Researcher: The site on the CRISPR-associated endoribonuclease Cas2 from Spirochaetota is mostly β-strand, with nonpolar and aromatic side chains lying among charges of both signs. A binder has to cover the greasy patches while accommodating those charges.

The target is: MFVSIACDIGSEDNKKAVFDLLKQYGFRQVMKEVFESTKIKENSLLRLKRDIDKATDFYDKIRFYQYPMEETLSITFLTEKKWRKTIVKL

The starting 69-residue minibinder is: SPVRRIADEDLPAADGDPARTRELSLQLLGEIRAQKDPEQRLEAVMISIRGGLKNEKNMDTFIEVVKEN

A model of the two together, with the target as the first chain:
């Protein structure tokens, strides 16, 4: 599945922790705060989201753009320590 | 390609113009939907996200356009 992750992380310590996690899960950094993977599996992505939740605080914002094979774009947001999801059919 | 032009050139150039951004979002959606081969459609989506839709405001506008169409 294609996943693009955009980060807005305030503290350098939290940023390093999140970036290290993304690299451990096989994501490639494509911009300063943007990472991509074309090979991540859904179970691995769920674990990554839990790990990121633990490494972030109230002011950190993270978006997950997910394009699965059913022609749907799924966007998951972590904002103010709350997970939100939007799914649209393309 | 139309997808690459809209995503890489037109959307960034339309920054600060909500009406133009919305028109381009509708065009981009049409170009993505025109890709009938699943692999080509995936590529169009990747180009769009790597381009102008990496901008949060542009993505939010695009999502609104998709929901309306």

Modeller: It meets the target mainly through helices 3 and 4. However plausible, all the structures and binding effects here are computed, not measured.

Researcher: The first round is Arg33Phe, in helix 2, where the arginine rests against the target's Leu90. What is the expected outcome?

Modeller: Binding is likely impaired relative to the start. No reliable bound arrangement emerges, so contacts cannot explain the loss.

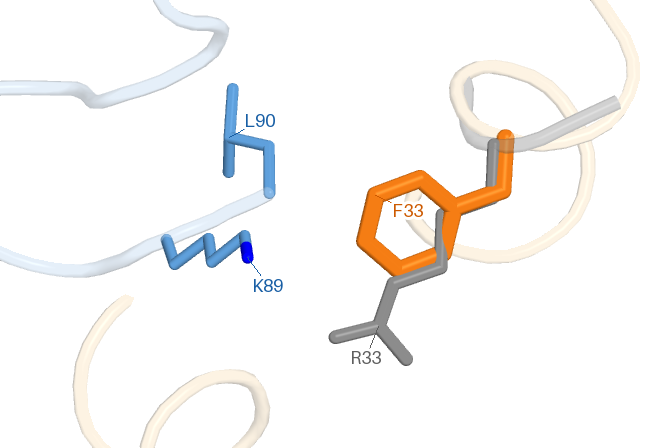
Arg33Phe is overlaid on the earlier pose near target Lys89 and Leu90, with the old side chain gray, the new one orange and target residues blue. Each close-up shows one of several predicted models, with close polar atoms joined by dashes; a bond that most other predictions lack is treated as absent in the text.

Researcher: Met59Gly removes a helix 4 side chain that touches the target's Tyr65, Leu73 and Ile75. Would binding be weaker or stronger?

Modeller: Much stronger, the predictions suggest, making this the best design so far. Glycine only grazes target Arg63 and Tyr65, but contacts shift elsewhere. Binder Arg33 gains a hydrogen bond to the target's Lys89 backbone, binder Ile49 moves from target Phe2 to Ser4, and binder Arg50 shifts its packing from target Glu36 to Met31, while binder Val45 leaves target Tyr67. Removing bulk may let the helices settle differently.

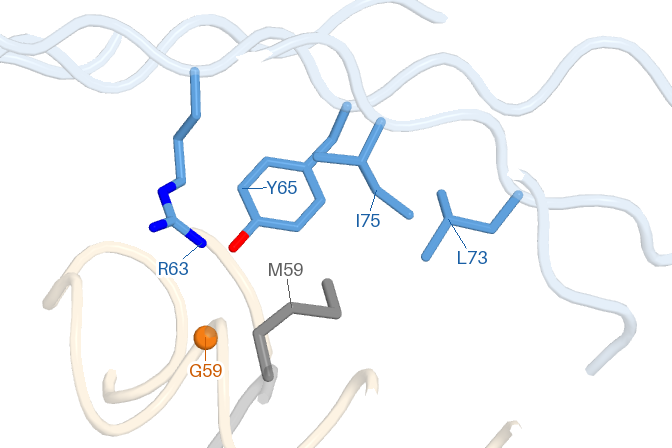
Met59Gly is shown with target Arg63, Tyr65, Leu73 and Ile75.

Researcher: With Gly59 kept, Lys67Phe replaces a helix 4 lysine that hydrogen-bonds to target Thr86 and lies against target Val88. Does it bind more tightly?

Modeller: No, predicted binding is far weaker, with no dependable placement. A phenyl ring cannot make that hydrogen bond, which may contribute.

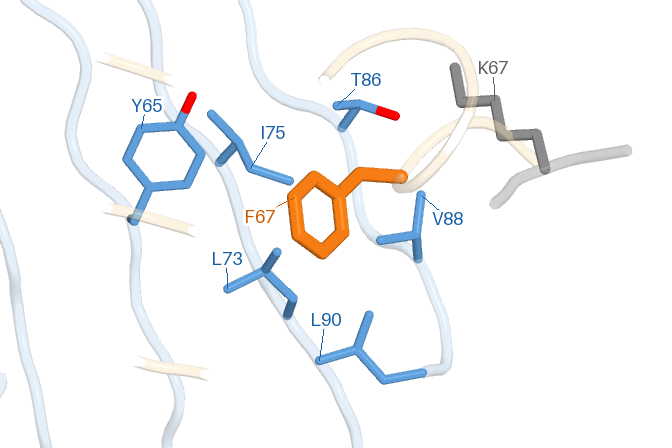
Lys67Phe is overlaid on the earlier pose, with target residues including Thr86 and Val88.

Researcher: Binder Arg33 now hydrogen-bonds to the backbone of target Lys89 and Leu90, besides touching the latter. Should Arg33Phe leave binding intact in this setting?

Modeller: It is expected to make it much worse. The pose is again uncertain, but losing the donors to that backbone could explain the larger penalty.

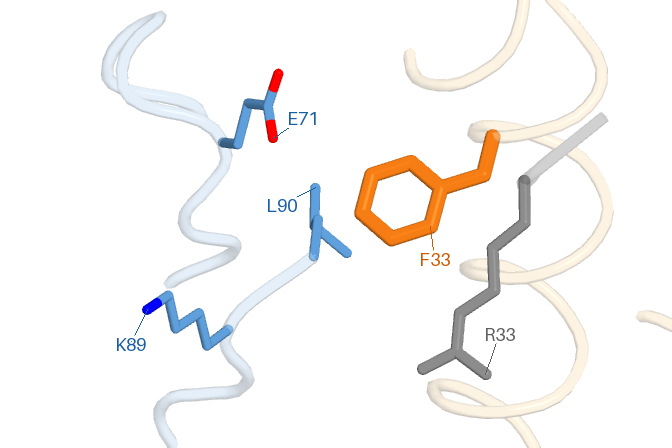
Arg33Phe is shown with target Glu71, Lys89 and Leu90.

Researcher: Met46Val shortens a helix 3 residue lying against the target's Phe2. Does it disrupt association?

Modeller: No, modelled association is about the same, and the change is not kept. Valine still touches target Phe2, and binder Val45 regains target Tyr67. A smaller nonpolar group seems sufficient.

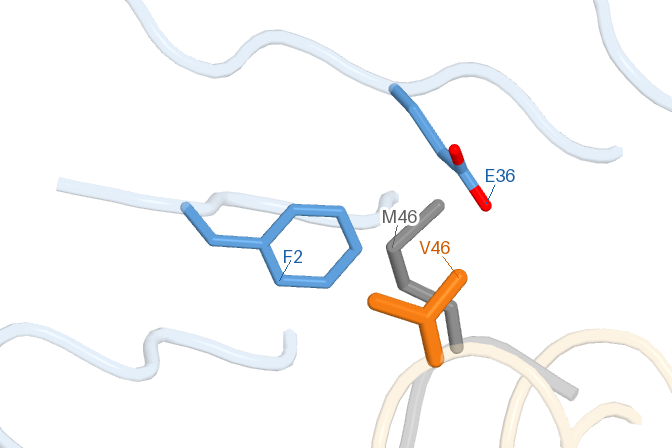
Met46Val is shown with target Phe2 and Glu36.

Researcher: Asp8Glu lengthens a helix 1 residue that has no lasting contact with the target. Is binding more or less avid?

Modeller: More avid, by prediction, so Glu8 joins Gly59 in the best design so far. It makes no lasting contact either, though binder Leu42 picks up target Met69 and binder Val45 picks up target Tyr67. The effect is presumably indirect, and its mechanism is unclear.

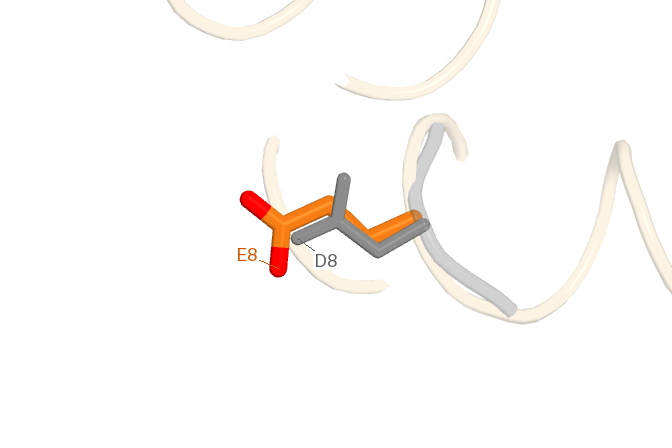
Asp8Glu is shown with no target residue near enough to draw.

Researcher: Arg41Tyr replaces a helix 3 arginine that lies against the target's Glu71 and forms a salt bridge with it. What should I expect?

Modeller: Greatly impaired binding is predicted relative to the best design so far. The variant has no well-defined pose, but losing the charge pair is a plausible cause.

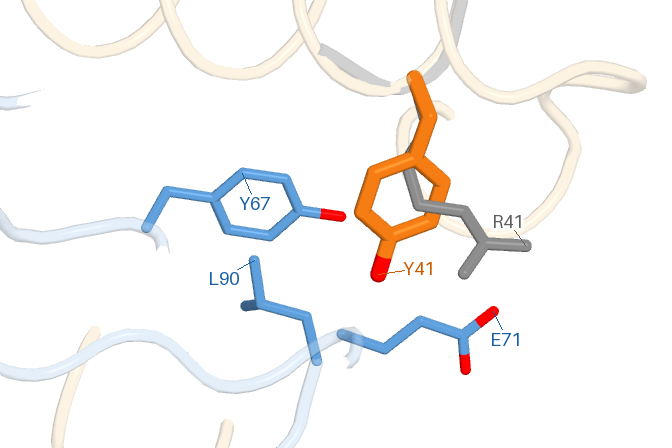
Arg41Tyr is shown with target Tyr67, Glu71 and Leu90.

Researcher: Leu53Ile alters a helix 3 residue with a backbone hydrogen bond to the target's Tyr65. Weaker or stronger?

Modeller: Much weaker, as modelled. Isoleucine touches target Ala6, Val34 and Tyr65, but the hydrogen bond disappears, and binder Ile49, Arg50 and Lys54 lose or exchange partners. Branching next to the backbone may shift how the helix sits.

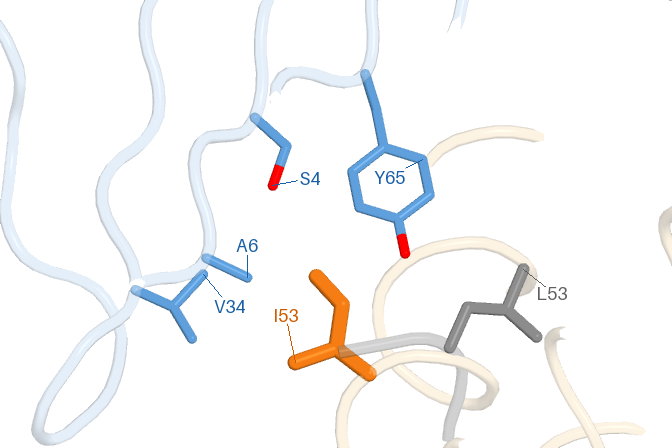
Leu53Ile is shown with target Ser4, Ala6, Val34 and Tyr65.

Researcher: Ile63Leu changes a helix 4 residue nestled against the target's Ile75 and Phe77. Is binding tighter?

Modeller: No, it is computed to be weaker. Leucine keeps both partners and adds target Val88, so the contacts alone do not explain the loss.

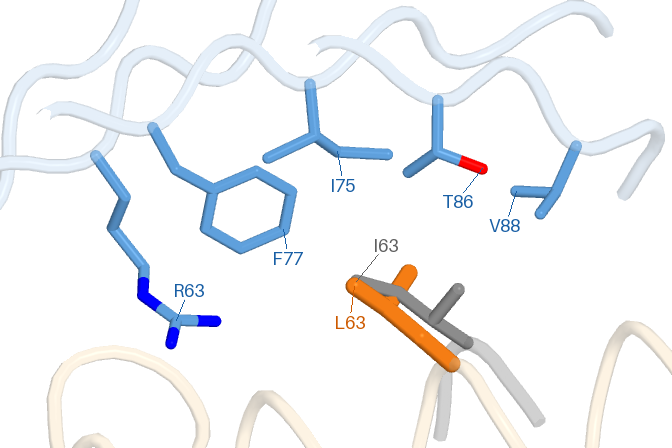
Ile63Leu is shown with target residues including Ile75, Phe77 and Val88.

Researcher: Arg41Phe puts a nonpolar ring in place of the arginine paired with target Glu71. Would binding stay intact or change?

Modeller: It is predicted to change greatly, for the worse. The ring touches target Tyr67, Glu71 and Leu90, but the salt bridge is gone. Binder Arg33 also loses its bond to target Lys89, and binder Leu42 leaves target Met69. Extra packing apparently cannot replace the charge.

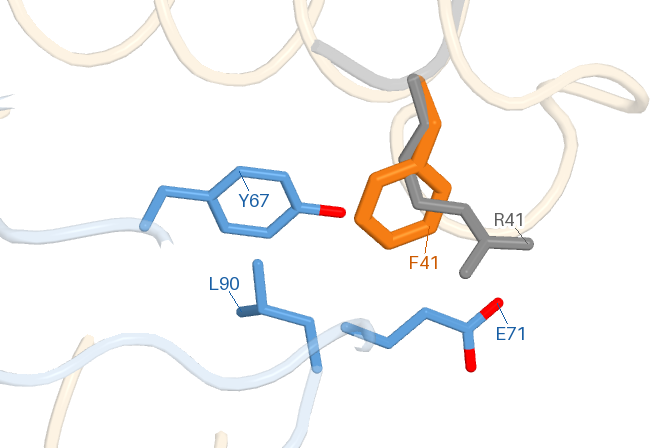
Arg41Phe is shown with target Tyr67, Glu71 and Leu90.

Researcher: Phe62Met replaces a helix 4 ring that leans on the target's Leu90. Is association disrupted?

Modeller: Yes, modelled association weakens. Methionine finds no stable partner on the target. Binder Leu29 and Leu53 gain contacts, but losses include the salt bridge from binder Arg41 to target Glu71. The rigid ring may help position the helices.

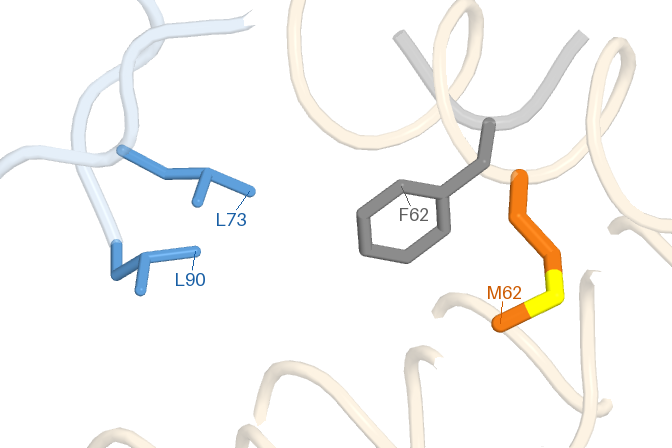
Phe62Met is shown with target Leu73 and Leu90.

Researcher: In helix 3, binder Arg50 touches target Val30 and Met31 and pairs with target Glu36, though it sits near the target's positive Arg28. After Arg50Gln, is binding more or less avid?

Modeller: Far less avid, the predictions say. Glutamine keeps the packing and hydrogen-bonds to target Glu36, while binder Leu42 loses target Met69. The salt bridge seems worth more than relief from the nearby like charge.

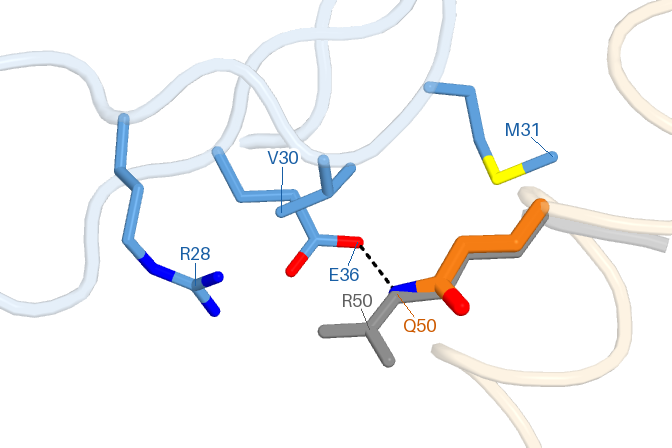
Arg50Gln is shown with target Arg28, Val30, Met31 and Glu36.

Researcher: Met46Asn puts a small amide where methionine meets the target's Phe2. What is the expected result?

Modeller: Binding is likely much impaired. Asparagine still touches that ring, but binder Leu42 and Val45 lose target Met69 and Tyr67, respectively. Since valine is tolerated, polarity is a likelier cause than size.

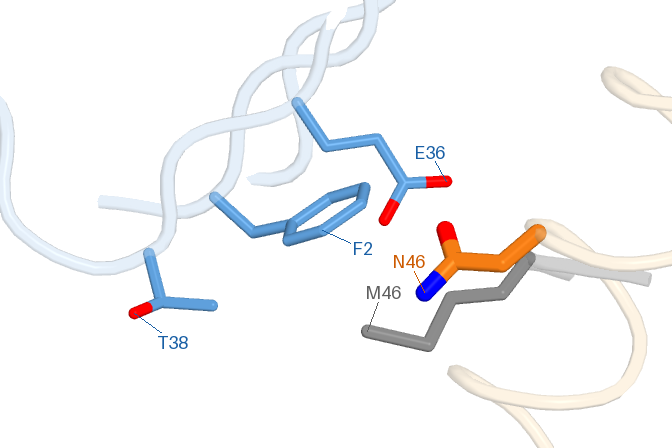
Met46Asn is shown with target Phe2, Glu36 and Thr38.

Researcher: Arg41Asn swaps the partner of target Glu71 for a short, neutral, polar residue. Would it bind more weakly or more strongly?

Modeller: Far more weakly, by prediction, and without a trustworthy pose. The amide and both rings all lack positive charge, which points to the salt bridge.

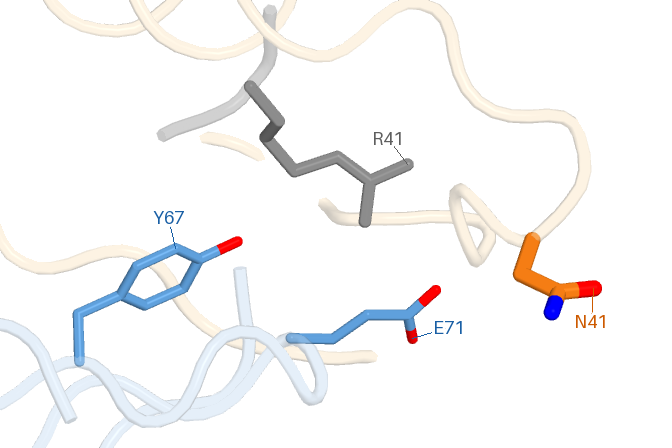
Arg41Asn is overlaid on the earlier pose near target Tyr67 and Glu71.

Researcher: Met46Arg brings a charge to the methionine's place beside target Phe2. Does it bind more tightly?

Modeller: No, computed binding is essentially unchanged, so methionine stays. Arginine touches target Phe2 and Glu36 and forms a salt bridge with the latter, for no evident net gain. Its hydrocarbon stem may supply the nonpolar surface that asparagine lacks.

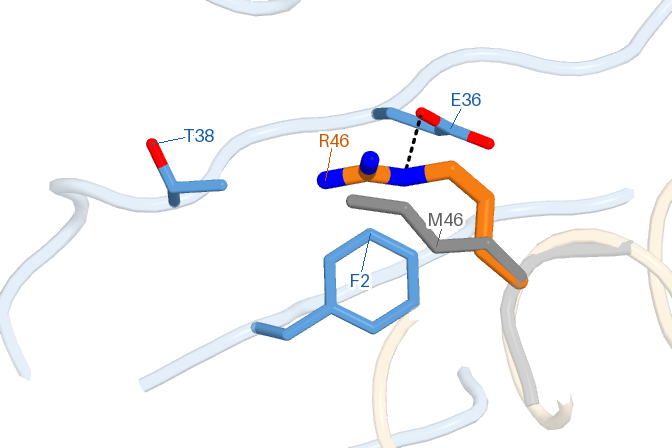
Met46Arg is shown with target Phe2, Glu36 and Thr38.

Researcher: Arg50Glu reverses the charge of the residue that covers target Val30 and Met31 and pairs with target Glu36. Should binding remain intact?

Modeller: Expect a large change for the worse. Glutamate loses that packing and faces the like charge of target Glu36, and binder Leu42 leaves target Met69. As with glutamine, the missing salt bridge probably matters, here with repulsion added.

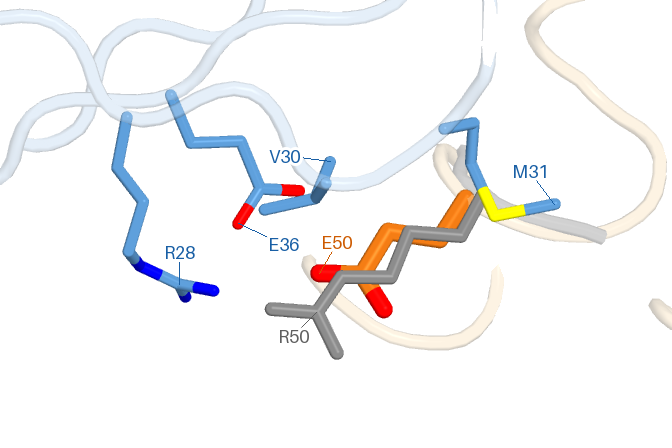
Arg50Glu is shown with target Arg28, Val30, Met31 and Glu36.

Researcher: Leu42Ile reshapes a helix 3 residue touching the target's Phe2, Tyr67 and Met69. Does it disrupt association?

Modeller: No, association is predicted to improve, giving a new best design so far. Isoleucine keeps the two aromatic partners, while binder Pro38 reaches target Glu70 and binder Met46 reaches target Glu36. However, binder Leu53 loses its hydrogen bond, and binder Phe62 and Val66 leave target Leu90. Helix 3 may sit better, but this mixed exchange does not clearly explain the gain.

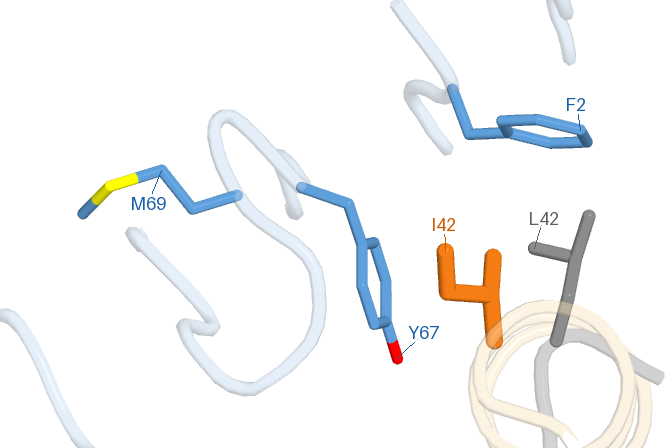
Leu42Ile is shown with target Phe2, Tyr67 and Met69.

Researcher: Leu29Phe enlarges a helix 2 residue that only brushes the target's Leu90. More avid or less?

Modeller: Much less avid, as modelled. The ring settles against target Leu90 and binder Lys67 gains packing with target Thr86, but binder Arg33 loses its bond to the target's Lys89 backbone. The bulk may crowd this end of the target chain.

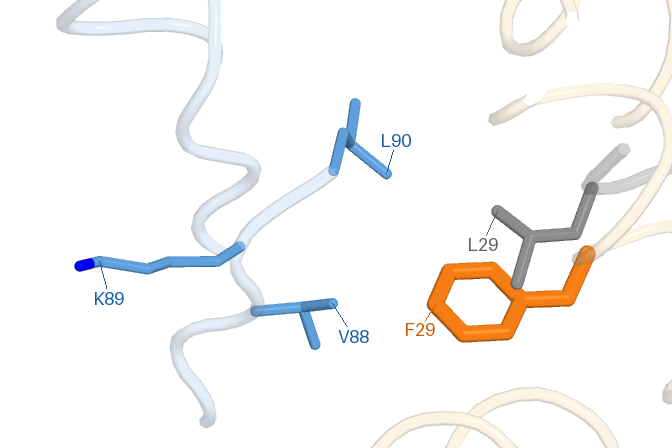
Leu29Phe is shown with target Val88, Lys89 and Leu90.

Researcher: Which design is best overall?

Modeller: The one carrying Asp8Glu, Leu42Ile and Met59Gly. It is predicted to bind far better than the start, with a confidently modelled interface.

Its sequence is: SPVRRIAEEDLPAADGDPARTRELSLQLLGEIRAQKDPEQRIEAVMISIRGGLKNEKNGDTFIEVVKEN

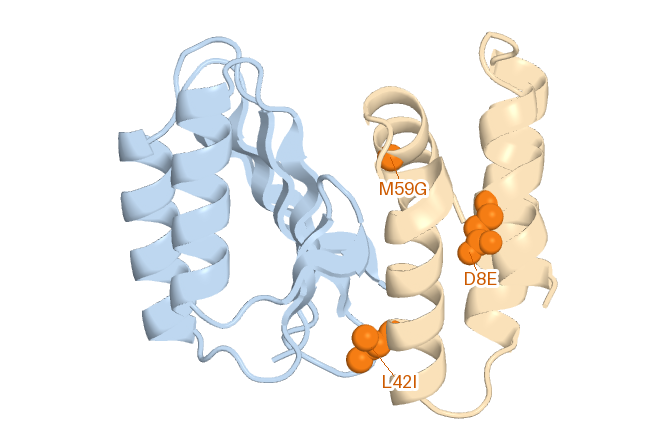
The whole final complex shows the target in pale blue and the binder in pale orange, with side chains that differ from the start as orange spheres.

Researcher: What does this target want from a binder?

Modeller: The predictions favor arginine at three binder positions: 33 for the backbone near target Lys89, 41 for target Glu71, and 50 for target Glu36. They also favor binder Lys67 beside target Thr86 and Val88. Binder Glu56 and Asp60 pair with target Lys61 and Arg63, though no round tests them.

For packing, they favor binder Ile42 against target Phe2 and Tyr67, binder Ile63 against target Ile75 and Phe77, and some hydrocarbon surface at binder position 46. Binder Gly59, Glu8, Leu53 and Phe62 are also preferred, perhaps for how they seat the helices.

They argue against neutralizing those arginines, introducing phenylalanine at binder positions 29, 33, 41 or 67, or placing a short amide at 46. Even leucine and isoleucine are not interchangeable here, and added contacts alone do not promise better predicted binding.